The starting design is an antibody Fv that sits against a helix-turn-helix domain-containing protein from Bacillaceae, with both chains meeting around a short loop between target helices.

Target sequence: MTKFVFANVDELREFMDKEVITTSEAIEIIGCSRQNLKQLVDHKTLNPIKSTNRDRLFLRKDIEGYKKKR

Starting Fv: VH: EVQLVESGGGLVQPGGSLRLSCAASGLTVSDYSMRWVRQAPGKGLEWVSLINIVGQIFYADSVKGRFIISRHNSKNILYLQMNSLRAEDTAVYFCARAGRYLALDVWGQGTAVTVSA VL: DIQLTQSPSFLSASVGDRVTITCRASQGIEKDLAWYQQKPGRAPKLLIYAASKLQSGVPSRFSGSGSGTVFTLTISSLQPEDFATYYCQQSYSDHTTFGQGTKLEIK

A model of the two together, with the target as the first chain:
Amino acid sequence: MTKFVFANVDELREFMDKEVITTSEAIEIIGCSRQNLKQLVDHKTLNPIKSTNRDRLFLRKDIEGYKKKR
Amino acid sequence: EVQLVESGGGLVQPGGSLRLSCAASGLTVSDYSMRWVRQAPGKGLEWVSLINIVGQIFYADSVKGRFIISRHNSKNILYLQMNSLRAEDTAVYFCARAGRYLALDVWGQGTAVTVSA
Amino acid sequence: DIQLTQSPSFLSASVGDRVTITCRASQGIEKDLAWYQQKPGRAPKLLIYAASKLQSGVPSRFSGSGSGTVFTLTISSLQPEDFATYYCQQSYSDHTTFGQGTKLEIK
Repeated sequence: MTKFVFANVDELREFMDKEVITTSEAIEIIGCSRQNLKQLVDHKTLNPIKSTNRDRLFLRKDIEGYKKKR
Repeated sequence: EVQLVESGGGLVQPGGSLRLSCAASGLTVSDYSMRWVRQAPGKGLEWVSLINIVGQIFYADSVKGRFIISRHNSKNILYLQMNSLRAEDTAVYFCARAGRYLALDVWGQGTAVTVSA
Repeated sequence: DIQLTQSPSFLSASVGDRVTITCRASQGIEKDLAWYQQKPGRAPKLLIYAASKLQSGVPSRFSGSGSGTVFTLTISSLQPEDFATYYCQQSYSDHTTFGQGTKLEIK
């Protein structure tokens, strides 16, 4: 299990800005369709760190790691 | 300068085969989702096939089982192998690169394929 | 597959006119829609991506709007070089489809 430790809220904000990406950013990195990315999440090939009814948030490293396995 | 140049089109009989090439310069083919798009004379644009960055491949139903998209990464070439050709495959074939939001921001000028007895 | 229907299929207009073309998707595609211009004998040229974002080098008289199932392309003041055929395309699915096209001719 990967642990993240933040000394203060500003470190958390910087992490969110740089290391957490939206669905739209993820599909640009992978080069797959939005529909295909949804299937990857549904089959647990990719696991968002937060999901809402309208979007998913991913760790950049998870998306870049998936891209590199190709 | 980013460029895509198609070649390999020509006249072929029904049931025949033809391989189209798309040579890329100023971009690396494996870094992008790549497309083949065709246009029959006097008709609109029709997507034919794609290969994405992670190597997944998709085909239009009209060509599935007959056409094979591939790429040669060291030569920086995208291919379309067309088998069992039919008259309705007659078109100009374009190679295109998917950029931001998978919009096709770079196109070749096309290569013409005529399938006629 | 997701069908895209453009309206009108044919449009006659004069230089200086404001022109609007509509693209309707058979299901929701969010903002995964692009617009292309094609002149006879030429490759298509990307105008608009992500429904509303102007591609670099495209004149600002072109604009796009919409989300979900209904999208528009607008040319605010038609120029002689804008007489062409216009296509929408969705990239929401892997079976990425085009609209049937809208031919814009000079009156």

Numbering is sequential along each chain. The structures and binding outcomes here are all predictions, with no measured affinities behind them.

Heavy-chain Ile53 in CDR-H2 rests against target Ile30, Gly31 and Lys67, and its neighbour Val54 against Ile30, Tyr66 and Arg70. From CDR-H3, Tyr101 lies on target Glu28 and Leu102 on Gly31. Light-chain Glu30 and Asp32 in CDR-L1 form salt bridges with target Arg34. In CDR-L3, Tyr92 lies along target Arg34 and Gln35 and hydrogen-bonds to them backbone to backbone, while Asp94 bonds to Ser33. Each design below is built on, and compared with, the baseline, meaning the best design up to that point.

The first design pairs heavy-chain V54I and R100E, and it ranks far worse. Val54 nestles against target Ile30, Tyr66 and Arg70, while Arg100 only grazes Glu28. Isoleucine adds a little bulk, and glutamate puts a negative charge near an acidic target residue, which could be repulsive. The model cannot place this Fv reliably, so neither explanation can be checked.

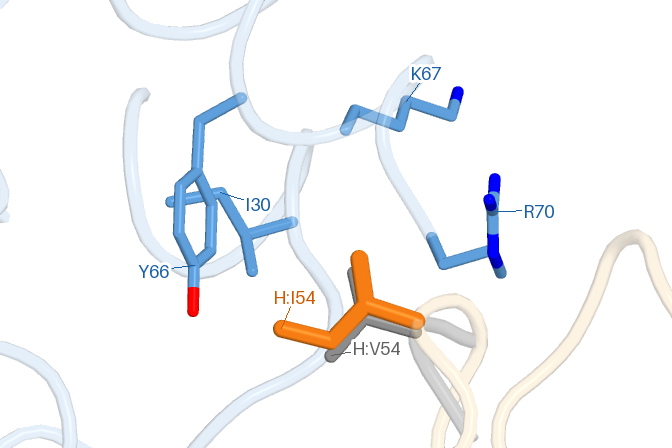
Heavy-chain V54I beside target Ile30, Tyr66, Lys67 and Arg70, with the old side chain gray, the new one orange and the target's residues blue. Only one of the repeated predictions is pictured each time, with dashes for its possible hydrogen bonds; only those that persist from model to model count as bonds in the text.

Heavy-chain L102N with light-chain S93P gives a large predicted loss. Leu102 covers target Gly31, whose lack of a side chain leaves a flat surface that polar asparagine may suit less well. Ser93 hardly reaches target Ser33 and Gln35, but proline could distort the backbone next to Tyr92. No dependable pose emerges to separate these effects.

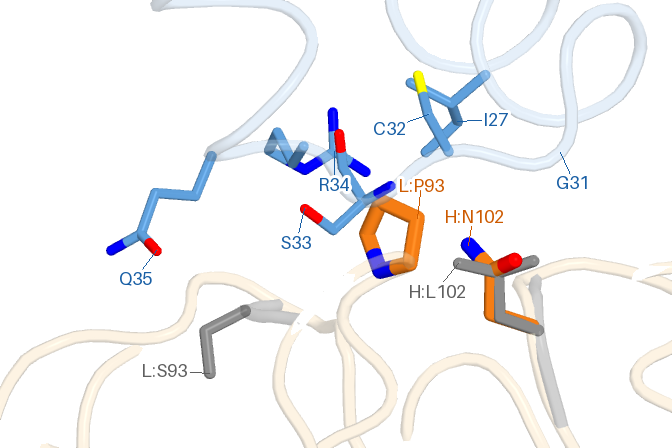
Heavy-chain L102N and light-chain S93P overlaid on the baseline pose, near target Ile27, Gly31, Ser33 and Gln35.

With heavy-chain L102H and light-chain E30W, predicted affinity falls sharply. A polar ring replaces the leucine over target Gly31, and tryptophan removes the charge that pairs Glu30 with target Arg34. Either loss could matter, and the new contacts are too uncertain to read.

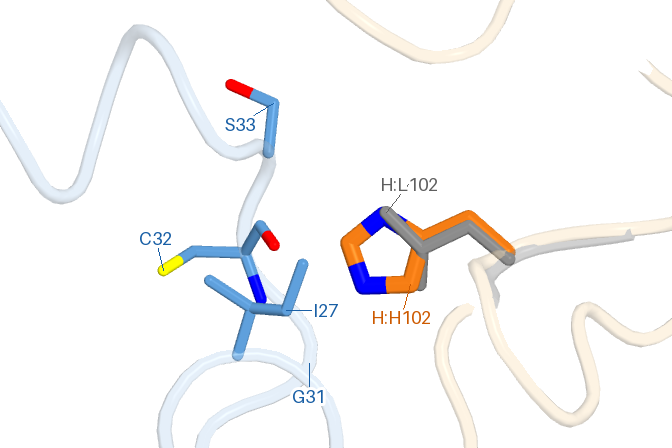
Heavy-chain L102H overlaid on the baseline pose, with target Ile27, Gly31, Cys32 and Ser33.

Heavy-chain I53G and Y101G together make the Fv far more likely to bind, by the model. Position 53 trades its packing against target Ile30, Gly31 and Lys67 for a backbone-to-backbone hydrogen bond with Gly31. Position 101 stops leaning on target Glu28 and bonds to it through the backbone instead. Elsewhere in the heavy chain, Asp31 gains a backbone hydrogen bond to target Lys67, and Gln56 a hydrogen bond to Asn36.

Removing bulk probably lets the loops settle close enough for their main chains to engage, though the credit cannot be divided between the replacements. Both glycines are carried into the new baseline.

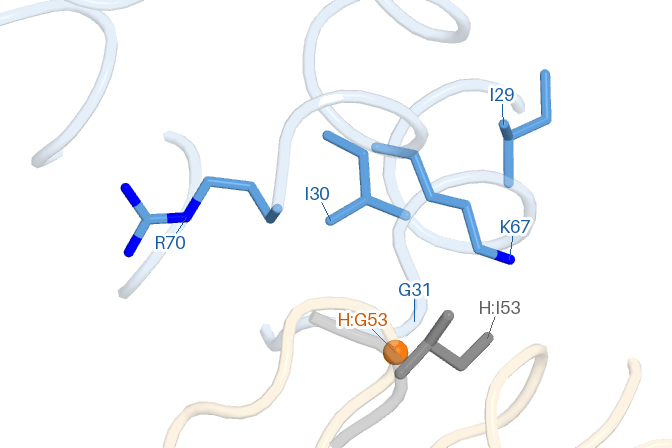
Heavy-chain I53G among target Ile29, Ile30, Gly31, Lys67 and Arg70.

Combining heavy-chain G101N with light-chain Y92S produces a steep predicted loss, and the docking becomes uncertain. Asparagine restores a side chain where the backbone bonds to target Glu28. Serine could in principle keep the main-chain bond from position 92 to target Gln35, but it cannot cover Arg34 as the tyrosine ring does.

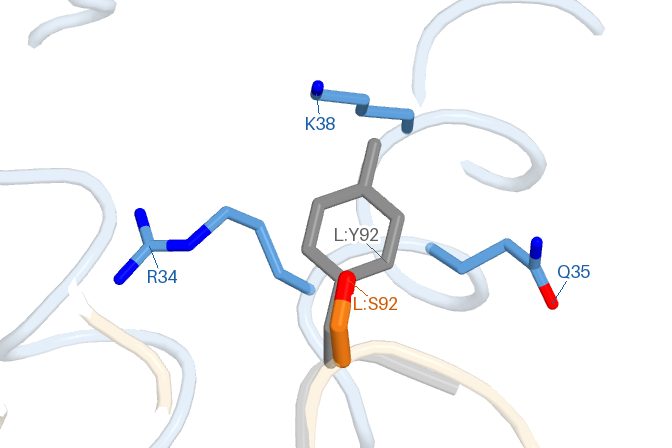
Light-chain Y92S overlaid on the baseline pose, beside target Arg34, Gln35 and Lys38.

The design carrying heavy-chain F58Y and light-chain D32L ranks far worse. Phe58 only brushes target Asn36, and tyrosine adds just a hydroxyl. Leucine, however, cannot form the salt bridge that Asp32 makes with target Arg34. That makes it the likelier cause, although there is no trustworthy pose to confirm this.

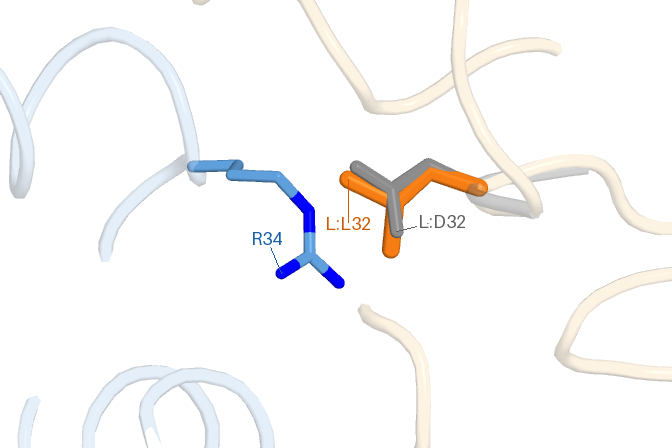
Light-chain D32L overlaid on the baseline pose, next to target Arg34.

Heavy-chain G101R plus light-chain D32S leaves the Fv much less likely to bind, by the model. Arginine might look like a good partner for target Glu28, but the existing bond there uses the backbone, and a long side chain needs room. Serine also gives up the charge facing target Arg34. The model settles on no clear binding mode for the pair.

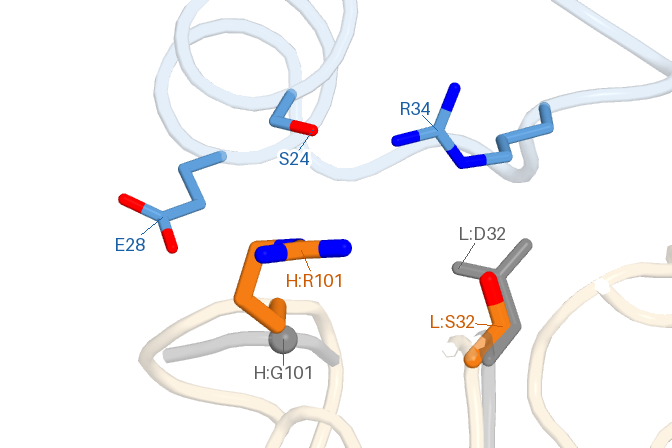
Heavy-chain G101R and light-chain D32S with target Ser24, Glu28 and Arg34.

Predicted affinity drops a long way with heavy-chain S33W and light-chain D94R. Heavy-chain Ser33, in CDR-H1, sits at the edge of contact with target Gly31, where tryptophan may be too large. Arginine removes the carboxylate that hydrogen-bonds to target Ser33 and brings positive charge toward an already basic region. Both explanations are inferences, since the resulting complex is poorly defined.

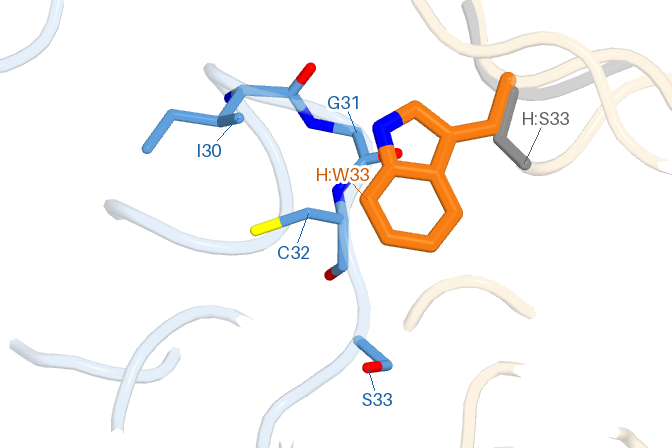
Heavy-chain S33W overlaid on the baseline pose, near target Ile30, Gly31, Cys32 and Ser33.

Light-chain D32E and Y92W, taken together, rank far worse. Both look conservative, keeping an acid and an aromatic ring, yet both enlarge residues that meet target Arg34. The salt bridge and ring packing may depend on exact reach as well as chemical class. The model offers no credible arrangement for the larger pair.

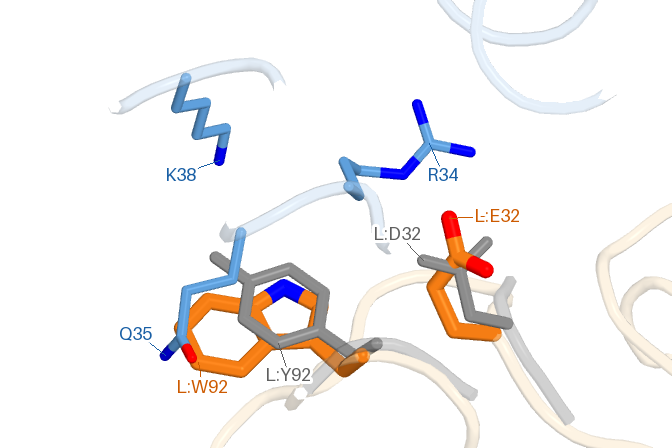
Light-chain Y92W and D32E overlaid on the baseline pose, around target Arg34, Gln35 and Lys38.

Heavy-chain F58Y, this time with light-chain S91Y, brings a large predicted loss and an unresolved pose. Phe58 has only slight contact with target Asn36, as does Ser91 with Ser33 and Arg34, so the contacts do not explain the result. A ring at position 91 might crowd the antibody's own loops, and F58Y cannot be cleared either.

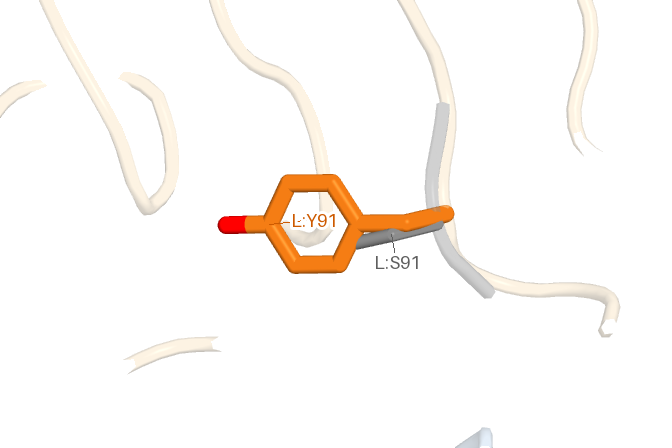
Light-chain S91Y overlaid on the baseline pose, with no target residue close enough to be drawn.

For heavy-chain G53T with light-chain E30K, predicted affinity falls heavily. Threonine puts a branched side chain back where glycine's backbone meets target Gly31. Lysine turns the attraction between Glu30 and target Arg34 into a likely repulsion. Either could account for the model's failure to find a convincing fit.

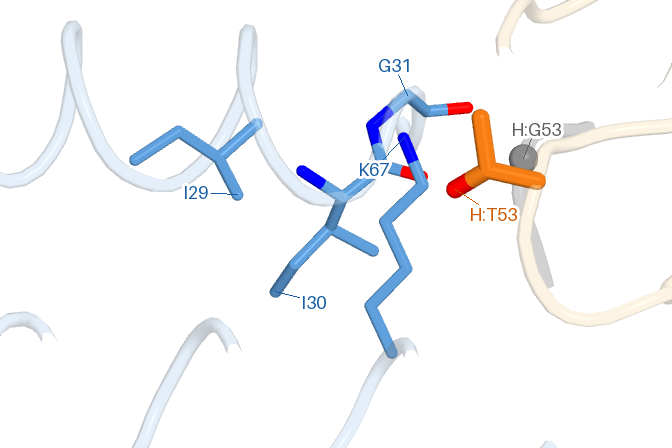
Heavy-chain G53T overlaid on the baseline pose, among target Ile29, Ile30, Gly31 and Lys67.

Heavy-chain V54I and G101N, now combined, rank about level with the baseline. Val54 touches target Ile30, Tyr66, Lys67 and Arg70, whereas isoleucine keeps only Tyr66. Asn101 preserves the backbone bond to target Glu28. Possibly in compensation, heavy-chain Leu102 gains packing with target Cys32, light-chain Tyr92 gains packing with Gln35, and light-chain Asp94 bonds to Asn36.

The baseline stays as it is. Because both replacements are tolerated here, suspicion for their earlier losses shifts toward heavy-chain R100E and light-chain Y92S, though the backgrounds differ.

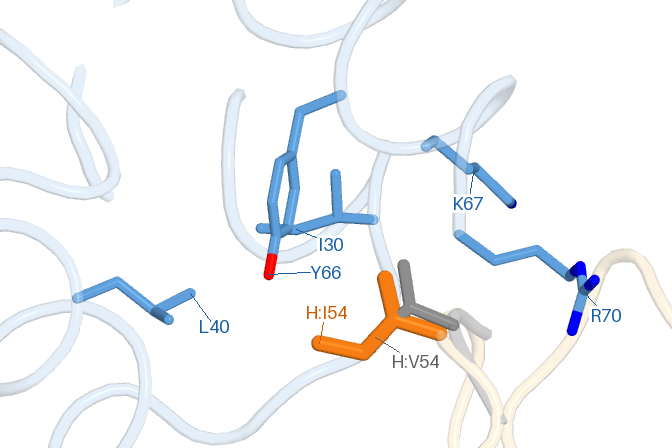
Heavy-chain V54I with target Ile30, Leu40, Tyr66, Lys67 and Arg70.

With heavy-chain N52D and light-chain D32Q, the Fv is far less likely to bind, by the model. Position 52 in CDR-H2 stays marginal, skimming target Gly31 and Cys32 and now also Asn36. Gln32 still lies against target Arg34 and hydrogen-bonds to it, but the salt bridge is gone. This suggests that a neutral hydrogen bond is a poor substitute for the charge pair, although the new acid at position 52 may contribute.

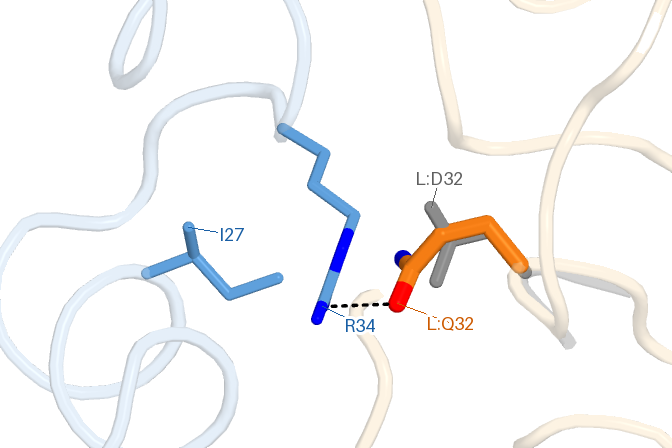
Light-chain D32Q beside target Ile27 and Arg34.

Heavy-chain D31Y and S33N, both in CDR-H1, give a clear predicted gain. Tyr31 keeps the backbone hydrogen bond to target Lys67 and adds packing against it, plausibly because a ring suits the long hydrocarbon stem of lysine. Where serine scarcely reached target Gly31, Asn33 rests on it and hydrogen-bonds to its backbone. Light-chain Asp32 also gains packing against target Arg34. Either replacement may drive the improvement, and both join the baseline.

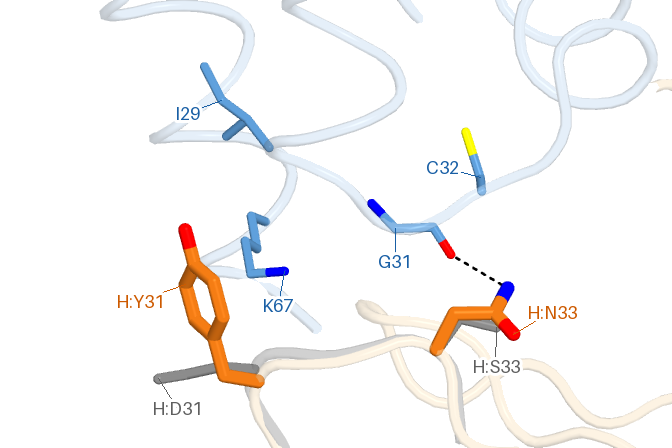
Heavy-chain D31Y and S33N with target Ile29, Gly31, Cys32 and Lys67.

Heavy-chain G99H alongside light-chain D94R ranks far worse, with no reliable placement on the target. Gly99 in CDR-H3 only just reaches target Glu28, and histidine may crowd the loop. Arginine again displaces the aspartate bonded to target Ser33. Its presence in two heavy predicted losses casts doubt on D94R without isolating it.

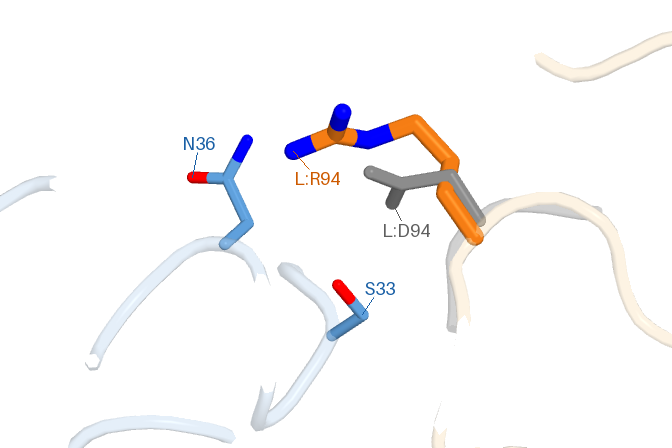
Light-chain D94R overlaid on the baseline pose, near target Ser33 and Asn36.

Pairing heavy-chain L102F with light-chain D32E makes predicted affinity fall sharply. Leu102 now fits against target Ile27, Gly31 and Cys32, and phenylalanine is hydrophobic but larger and flatter. Glutamate keeps the charge facing target Arg34 while lengthening its reach. Shape may be the problem at either site, but the pose is too doubtful to tell.

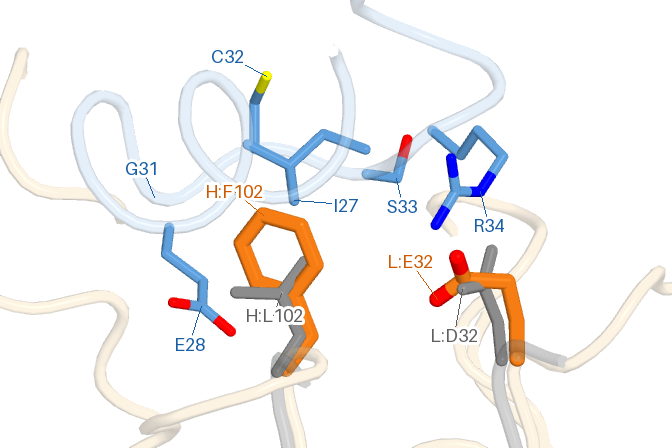
Heavy-chain L102F and light-chain D32E overlaid on the baseline pose, with target Ile27, Gly31, Cys32 and Arg34.

The best design overall carries heavy-chain D31Y, S33N, I53G and Y101G with the original light chain. It ranks far better than the start, and its predicted interface is moderately confident.

Best Fv: VH: EVQLVESGGGLVQPGGSLRLSCAASGLTVSYYNMRWVRQAPGKGLEWVSLINGVGQIFYADSVKGRFIISRHNSKNILYLQMNSLRAEDTAVYFCARAGRGLALDVWGQGTAVTVSA VL: DIQLTQSPSFLSASVGDRVTITCRASQGIEKDLAWYQQKPGRAPKLLIYAASKLQSGVPSRFSGSGSGTVFTLTISSLQPEDFATYYCQQSYSDHTTFGQGTKLEIK

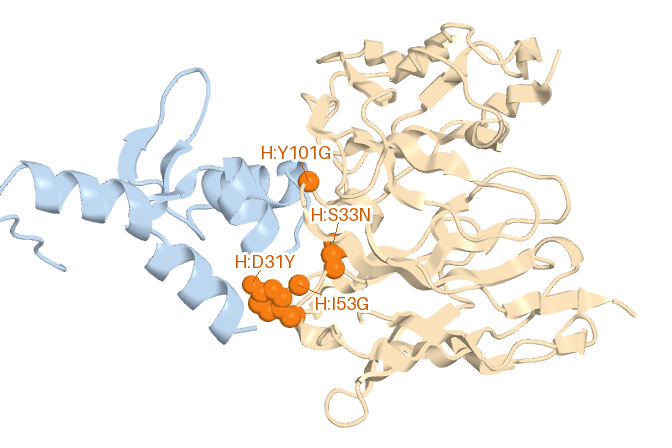
The whole final complex, with the target pale blue, the binder pale orange and side chains that differ from the start as orange spheres.

On the heavy-chain side, the predictions favor close approach to the target's backbone around Gly31. That means glycine at 53, for bonds to target Gly31 and Lys67, and asparagine at 33. Glycine at 101 allows a backbone bond to target Glu28, with asparagine tolerated in one pairing. Packing comes from Tyr31 on target Lys67, Val54 against Ile30, Tyr66, Lys67 and Arg70, and Leu102 over Ile27, Gly31 and Cys32. Gln56 adds a hydrogen bond to target Asn36.

On the light-chain side, the predictions favor acids and a tyrosine around target Arg34. Asp32 pairs with it, Glu30 pairs with it and with Lys38, and Tyr92 lies along Arg34 and Gln35 while hydrogen-bonding to Lys38. Asp94 holds target Ser33.

The predictions argue against removing or reversing those light-chain charges, lengthening light-chain Asp32, replacing light-chain Tyr92 or heavy-chain Leu102, and putting large side chains at heavy-chain 33, 53 or 101. Since every design changes two residues at once, these warnings are best read as patterns across pairs.